Side-chain swaps in a minibinder against serine acetyltransferase

The surface of serine acetyltransferase covered by the binder centred on the target's N-terminal helix, where leucines and tyrosines formed a hydrophobic strip. Lysines, arginines and histidines from this helix and neighbouring segments gave the strip a largely basic border. All structures and effects on binding described here came from computational prediction, and none from experiment.

The target sequence was: MKKLKFYLKHYLMNSHLKRFEKIVLANHPEVVEDVQITYGLRGCDERKTNFSERFKHLMKYYPEFVYVFQWRTGLLKSSRLKSLFKYTDYQCKIFKSTKIEGGMACYHPYASVINAKNIGRNFEFRNSITIGNKSNDNRLIPTIGDNVKIGANACIIGDIKIGNNVIIGAGSIVVRDVPNNVVVAGNPARVIKALE

The starting binder, with 78 residues and three helices, was: GEELDEDFDEFLLEEFDRAVEQGNEELLNELEEIFKKHPPKPDEDDYDDDDDDEVDEVLRQLKKIFKKAEKKNKKKKQ

Computed backbone of the complex, before any changes:
Amino acid sequence: MKKLKFYLKHYLMNSHLKRFEKIVLANHPEVVEDVQITYGLRGCDERKTNFSERFKHLMKYYPEFVYVFQWRTGLLKSSRLKSLFKYTDYQCKIFKSTKIEGGMACYHPYASVINAKNIGRNFEFRNSITIGNKSNDNRLIPTIGDNVKIGANACIIGDIKIGNNVIIGAGSIVVRDVPNNVVVAGNPARVIKALE
Amino acid sequence: GEELDEDFDEFLLEEFDRAVEQGNEELLNELEEIFKKHPPKPDEDDYDDDDDDEVDEVLRQLKKIFKKAEKKNKKKKQ
């Protein structure tokens, strides 16, 4: 009985994945990039170069990807679909007004709040981060470049610019602009290392 | 078509749970026969996903047997 229910859910899930793939290819180019980045980051089988196989694999086995998929597309419209795909409520709030380019990935994003003007490509973050306004003024929110990785418990506050190829160390408090190609850490955060 | 899969999921899962609770062996045996012919592919190695045409065929058969079971349940309750 439990084996039959598992098989039934398996085929229902694959039917939805076929539908979701069509919608993604037509309307959500950022998800295509999300798949490529997450598939590599998770160490999945790189010999599979087909988008369909990569997308379906991530939707089945990677809850953080399912969260990103849902934030971008809203296609898990009911509690039944959320249960079928094991959608996790991380209590993570990414403001719909935050524009995030393709290639977003996250790891256990519990209790994160993300409010920015723009976030570039290949954005990676962990739990308990805050990206937000200064002085409760939503005009004073960050702009974040490409290839930025944010460690757990970091805060990025105000109308500041984070450059490209930046690593923000865990627990960092970033309240000033950050140049390209650096690691920043501390409270207040400052450059601790140059990247190549 | 495919936009109705969500309503169909609700129907299938509710009818499956009802069949287990009520001991509807005819429906459960029909399900077992479908999955013997179309076992889900392993979660690992080179084959993560079932073929799209096989998925469509399995769904067609599932729709048929669950609608048949629904009609029989309505007759019994009349």

Below, target residues are always labelled as such, and all others belong to the binder. At the start, L13 and F16 in helix 1, F35 in helix 2, and V55, V58 and L62 in helix 3 lay along the strip, while acidic residues paired with the border. A script chose the swaps, making each candidate from the best design so far.

The first candidate carried L4V, at a position in the opening loop with no steady target contact. Its rank was essentially unchanged, and the swap was dropped. V4 rested against target H16, a peripheral contact that apparently added little.

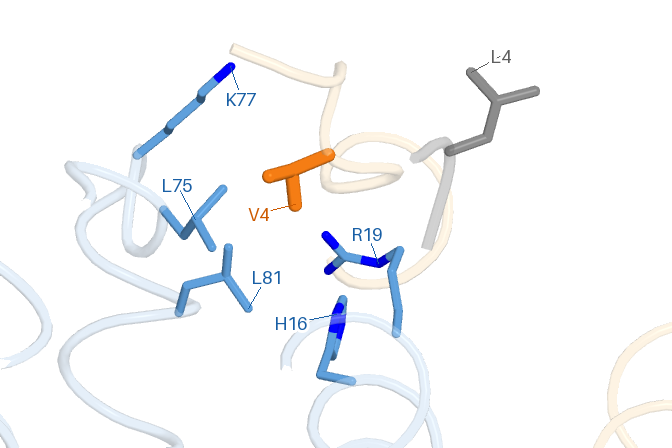
L4V near target H16, R19 and L81, with the old binder laid onto the new pose, the old side chain gray, the new one orange and target residues blue. Only one of the repeated predictions is pictured each time, with dashes for its possible hydrogen bonds; the description keeps to bonds found in a majority of the models.

E70A replaced a helix 3 glutamate that had no lasting contact with the target. Predicted binding stayed about the same, so E70 remained. Alanine made no contact either, suggesting that this position contributed little to the interface.

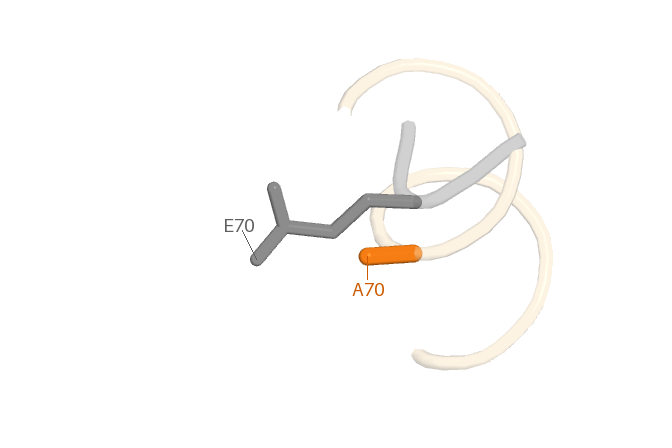
E70A, with no target residue close enough to be drawn.

D49F altered the long loop between helices 2 and 3, where the aspartate grazed target E53, K56 and K60. The candidate ranked level with the start and was set aside. The ring lay against target K56 and K60, but covering these flexible lysines probably offered little reward.

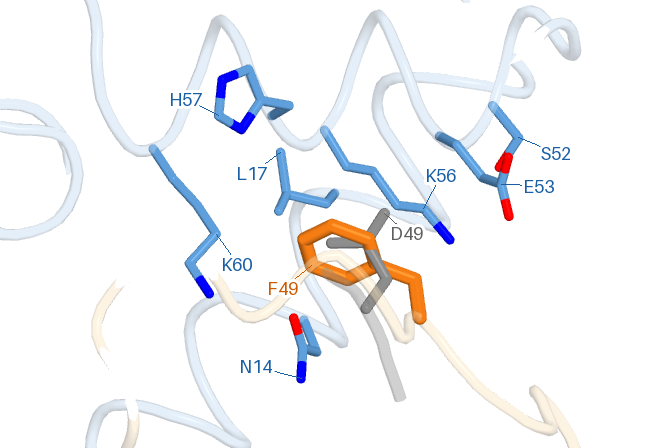
D49F beside target E53, K56 and K60.

In the same loop, H38Y changed a residue whose backbone hydrogen-bonded to target Y11. No real change in binding was predicted, and histidine stayed. Tyrosine kept the bond, as was reasonable for an interaction made by the main chain.

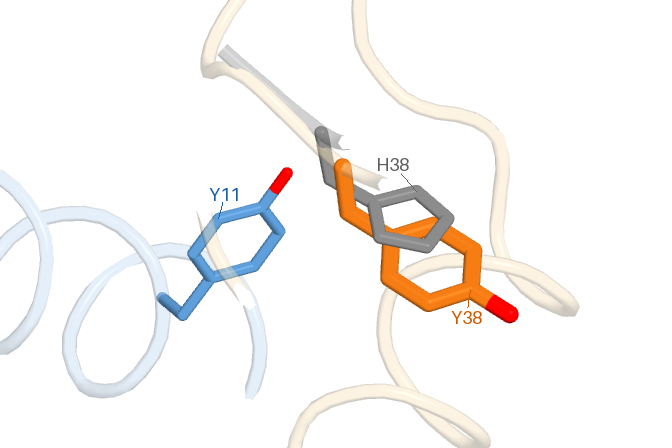
H38Y beside target Y11.

F16Y added a hydroxyl to the helix 1 ring that sat against target L4, K5 and L8. It ranked about the same and was not kept. Y16 preserved the packing and hydrogen-bonded to the backbone of target M1, perhaps only repaying the cost of taking the hydroxyl out of water.

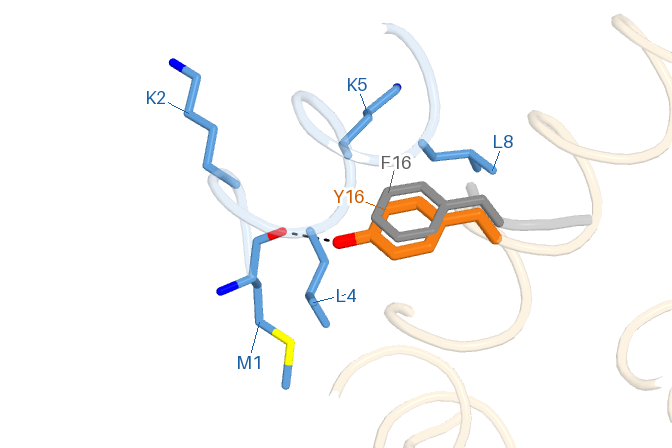
F16Y among target M1, L4, K5 and L8.

The next candidate combined D9T and E14D in helix 1 with P42F in the long loop. D9 had touched and hydrogen-bonded to target H16, whereas E14 and P42 had no steady partners. This combination ranked higher and became the best design so far. T9 kept the hydrogen bond, D14 and D17 formed salt bridges with target R80, and F42 covered target F6, Y7 and H10. Contacts of L13 with target K9 and of F66 with target L8 were lost. Both aromatic packing and charge pairing plausibly helped, though no swap was tested alone.

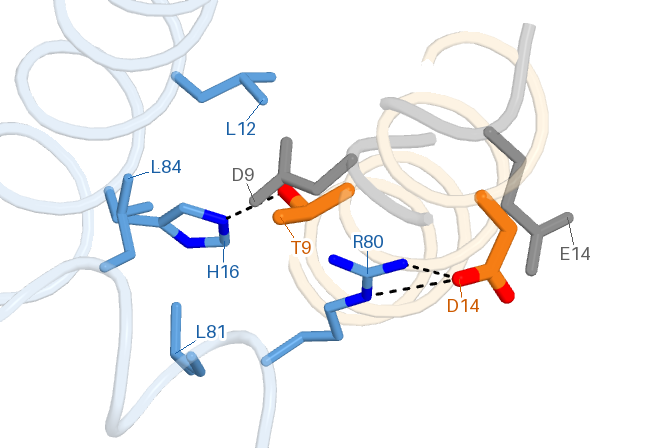
D9T and E14D near target L12, H16 and R80.

D5R, E10M, F16H and L28R were tried together. D5 in the opening loop had brushed target H16, and E10 in helix 1 had leaned on target R80. F16 had covered target L4, K5 and L8, and L28 in helix 2 had met target M1 and L4. The candidate ranked far lower and was discarded. It could not be placed reliably on the target, leaving its contacts unknown. Polar groups at 16 and 28 may have spoiled the hydrophobic patch, and the added positive charge probably suited the basic border poorly.

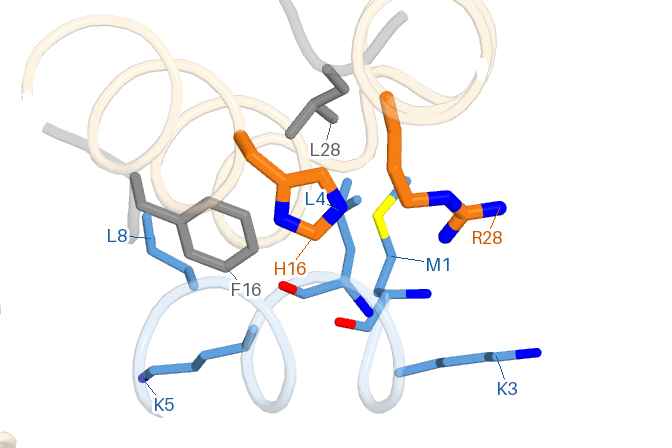
F16H and L28R laid onto the earlier design's pose, near target M1, L4, K5 and L8.

Another candidate joined E2K and D49F, at loop positions then lacking steady contacts, to L59K, where a helix 3 leucine lay against target S15. It was expected to be a much weaker binder and was dropped. No dependable binding arrangement emerged. Since D49F alone had been neutral earlier, suspicion fell on the lysines, particularly K59, which would bring a positive charge close to the target helix.

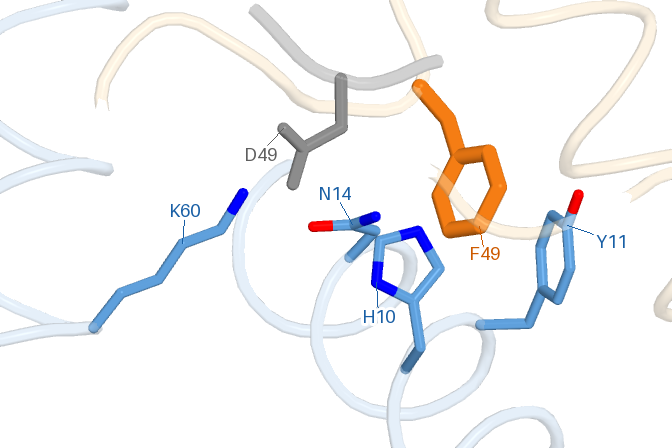
D49F laid onto the earlier design's pose, near target H10, Y11, N14 and K60.

E6R, L12F and D14P in helix 1 came with D50E in the long loop. E6 had contacted target K77 and L81, and L12 had skimmed target L8 and L12. D14 had paired with target R80, and D50 had hydrogen-bonded to target H10. The rank hardly moved, and none was retained. F12 packed against both target leucines and P14 against target R80, while R6 lost contact and E50 only grazed target Y11. E10 replaced D14 and D17 as the salt-bridge partner of target R80, so gains may have offset losses.

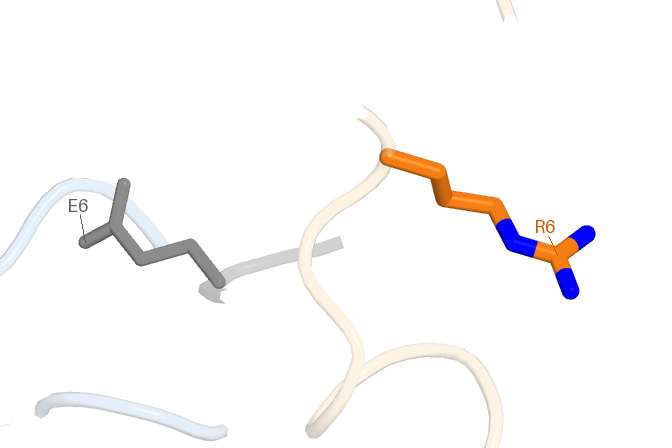
E6R with the old binder laid onto the new pose and no target residue near enough to be drawn.

H38Y returned alongside Y47K and D52K. H38 had its backbone bond to target Y11, loop residue Y47 lay against target K48 and E53, and D52 in helix 3 touched target K18. Binding was predicted to be similar, and the swaps were left behind. The backbone bond survived, but the new lysines made only glancing contact with target K48 and K18. Added positive charge thus seemed tolerable at some edge positions.

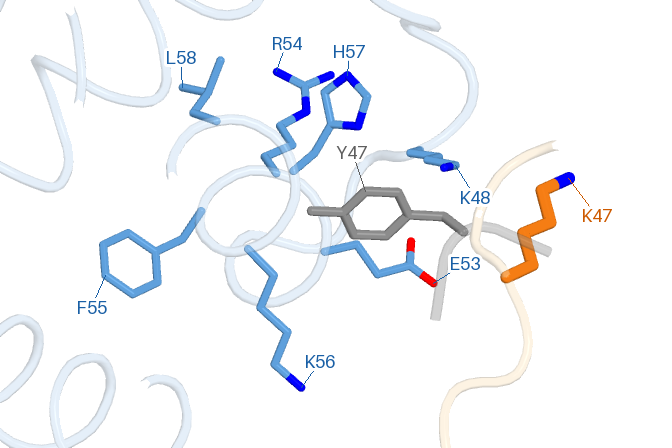
Y47K near target K48, E53 and H57.

D45S removed a charge from a long-loop position without a steady partner. This candidate ranked alongside the best design so far and did not replace it. Serine just reached target K48 and E44 settled against target H57, contacts that were presumably too marginal to matter.

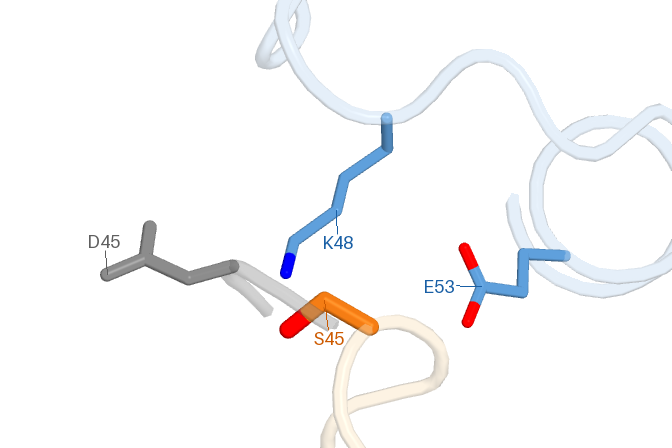
D45S near target K48 and E53, with the old binder laid onto the new pose.

E2Y, E6M, D49K and L59W followed. E2 and D49 had no regular contacts, E6 met target K77 and L81, and L59 met target S15. Expected binding was little altered, so the set was not adopted. Y2 and K49 stayed free, M6 retained target K77, and W59 lay against target L12. Elsewhere, D43 gained a salt bridge to target K48, while binder D45 approached the like charge of target D45. Position 59 evidently could accommodate a large ring in this setting.

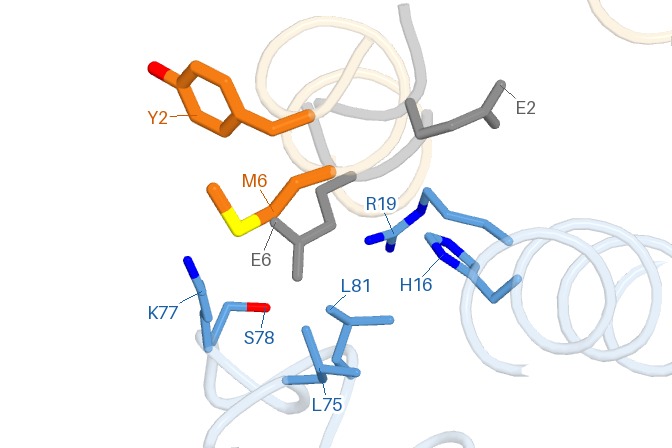
E6M and E2Y with target H16, R19, K77 and L81.

A further candidate carried L13E, D14E, F16Y and L59F. L13 had rested on target L12 and R80, D14 had paired with that arginine, F16 had covered target L4, K5 and L8, and L59 had touched target S15. These swaps were predicted to diminish binding greatly and were rejected. E13 kept its neighbours and formed a salt bridge with target R80, but positions 14 and 17 lost theirs. Y16 kept its packing and bonded to the backbone of target K5, while F59 had no steady contact. As F16Y alone had been neutral, a carboxylate beside the hydrophobic strip was one likely cause, along with the lost contacts.

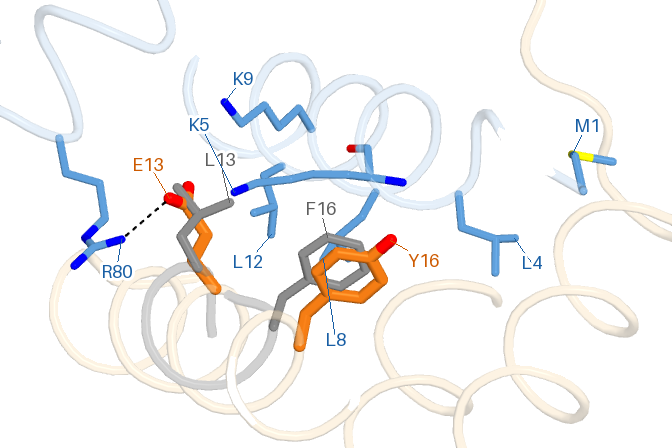
F16Y and L13E among target L4, K5, L8, L12 and R80.

E6D, L31I and D45N were all chemically modest swaps. E6 had lain against target K77 and L81, L31 in helix 2 had lightly touched target L4, and D45 had no stable partner. The candidate ranked far lower and was abandoned. Its position on the target was uncertain, so contacts could not explain the result. Aspartate and isoleucine favor helices less than the residues they replaced, which may have contributed.

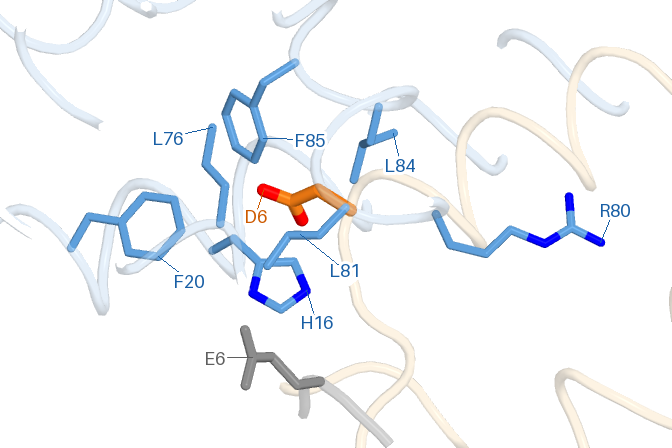
E6D laid onto the earlier design's pose, near target H16, R80 and L81.

L13M, L28R, L31F and E54I spanned all three helices. L13 had contacted target L12 and R80, and L28 target M1 and L4, while L31 and E54 had grazed target L4 and Y11, respectively. The result was expected to be a far weaker binder and was not kept. No trustworthy complex was obtained. Both candidates containing L28R had now fallen sharply, suggesting that arginine fitted this nonpolar site badly, although the swap was never isolated.

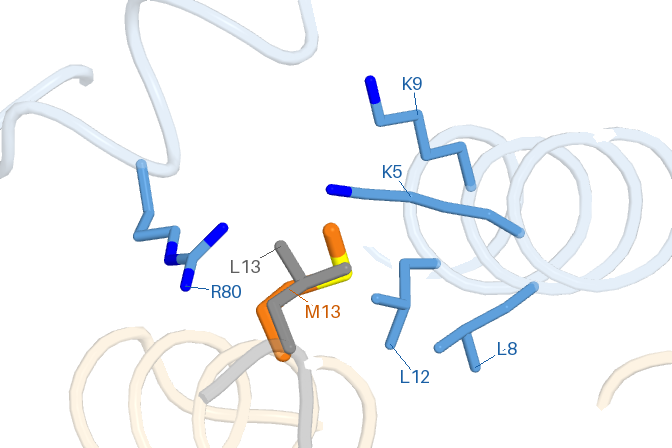
L13M near target L8, K9, L12 and R80.

D50N neutralized the loop aspartate that hydrogen-bonded to target H10. The ranking was much the same, and the swap was not taken up. Asparagine kept that bond and also packed against and hydrogen-bonded to target Y11. Its amide can both donate and accept hydrogen bonds, but the extra contacts brought no evident advantage.

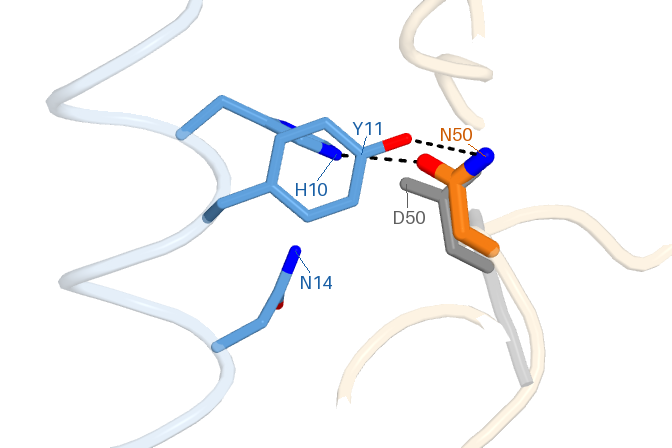
D50N beside target H10, Y11 and N14.

V55I enlarged a helix 3 valine that sat against target Y11, N14 and S15. This single swap was predicted to boost binding and entered the best design so far. I55 contacted target Y11 and N14, and its extra carbon may have filled that space more snugly. The long loop also gained salt bridges, from D43 to target K48 and from D45 to target R47, despite nearing the like-charged target D45, so part of the benefit could have been indirect.

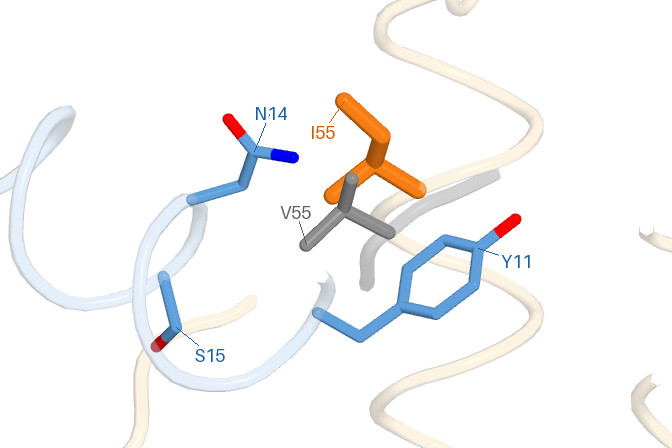
V55I beside target Y11, N14 and S15.

L12M was then combined with the loop swaps Y47G, D49E and D50N. Binder L12 had only brushed target L12, while Y47 now lay against target Y39, D45, K48 and H57, hydrogen-bonding to the first two. D49 had no steady contact, and D50 bonded to target H10. The candidate ranked higher, and all four swaps were kept. M12 packed against target L12, E49 formed a salt bridge with target K60 as D48 lost its own, and N50 bonded to target H10 and Y11. G47 gave up the tyrosine's contacts, and D45 lost its salt bridge. Elsewhere, L4 reached target L12 and V20 reached target M1. Closer packing along the strip may have outweighed the loop's losses, but no single swap could be credited.

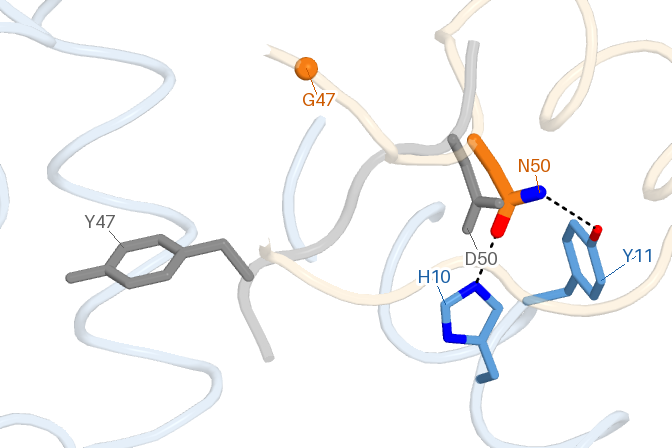
Y47G and D50N with target H10 and Y11, the old binder laid onto the new pose.

That candidate was the best overall. Carrying D9T, L12M, E14D, P42F, Y47G, D49E, D50N and V55I, it ranked far higher than the start and had a confidently predicted interface.

Its sequence was: GEELDEDFTEFMLDEFDRAVEQGNEELLNELEEIFKKHPPKFDEDDGDENDDDEIDEVLRQLKKIFKKAEKKNKKKKQ

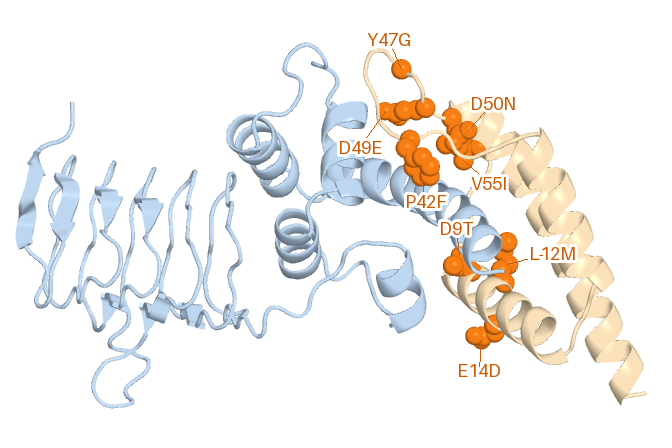
The whole final complex, with the target pale blue, the binder pale orange and side chains that differ from the start as orange spheres.

The predictions favored continuous hydrophobic cover over the target's N-terminal helix. Aromatic F16 and F35, with nonpolar L28, L62 and F66, enclosed the region around target L4 and L8, while M12 and L13 covered target L12. P40, I55 and V58 surrounded target Y11, and the F42 ring met target F6 and H10. Isoleucine at 55 was the only gain traced to one swap. Around this core, the favored design placed small hydrogen-bonding side chains at 9 and 50 and acids opposite the basic border: D14 and D17 at target R80, D43 at target K48, E49 at target K60, and D56 at target K18.

The predictions argued against charged or strongly polar replacements at 13, 16, 28 and 59, although that evidence came from combined swaps, and even a conservative set at 6, 31 and 45 fared badly. Extra contacts in the loops made little difference alone. Overall, they favored a binder with close-fitting nonpolar side chains on the strip and mostly acidic ones at its rim.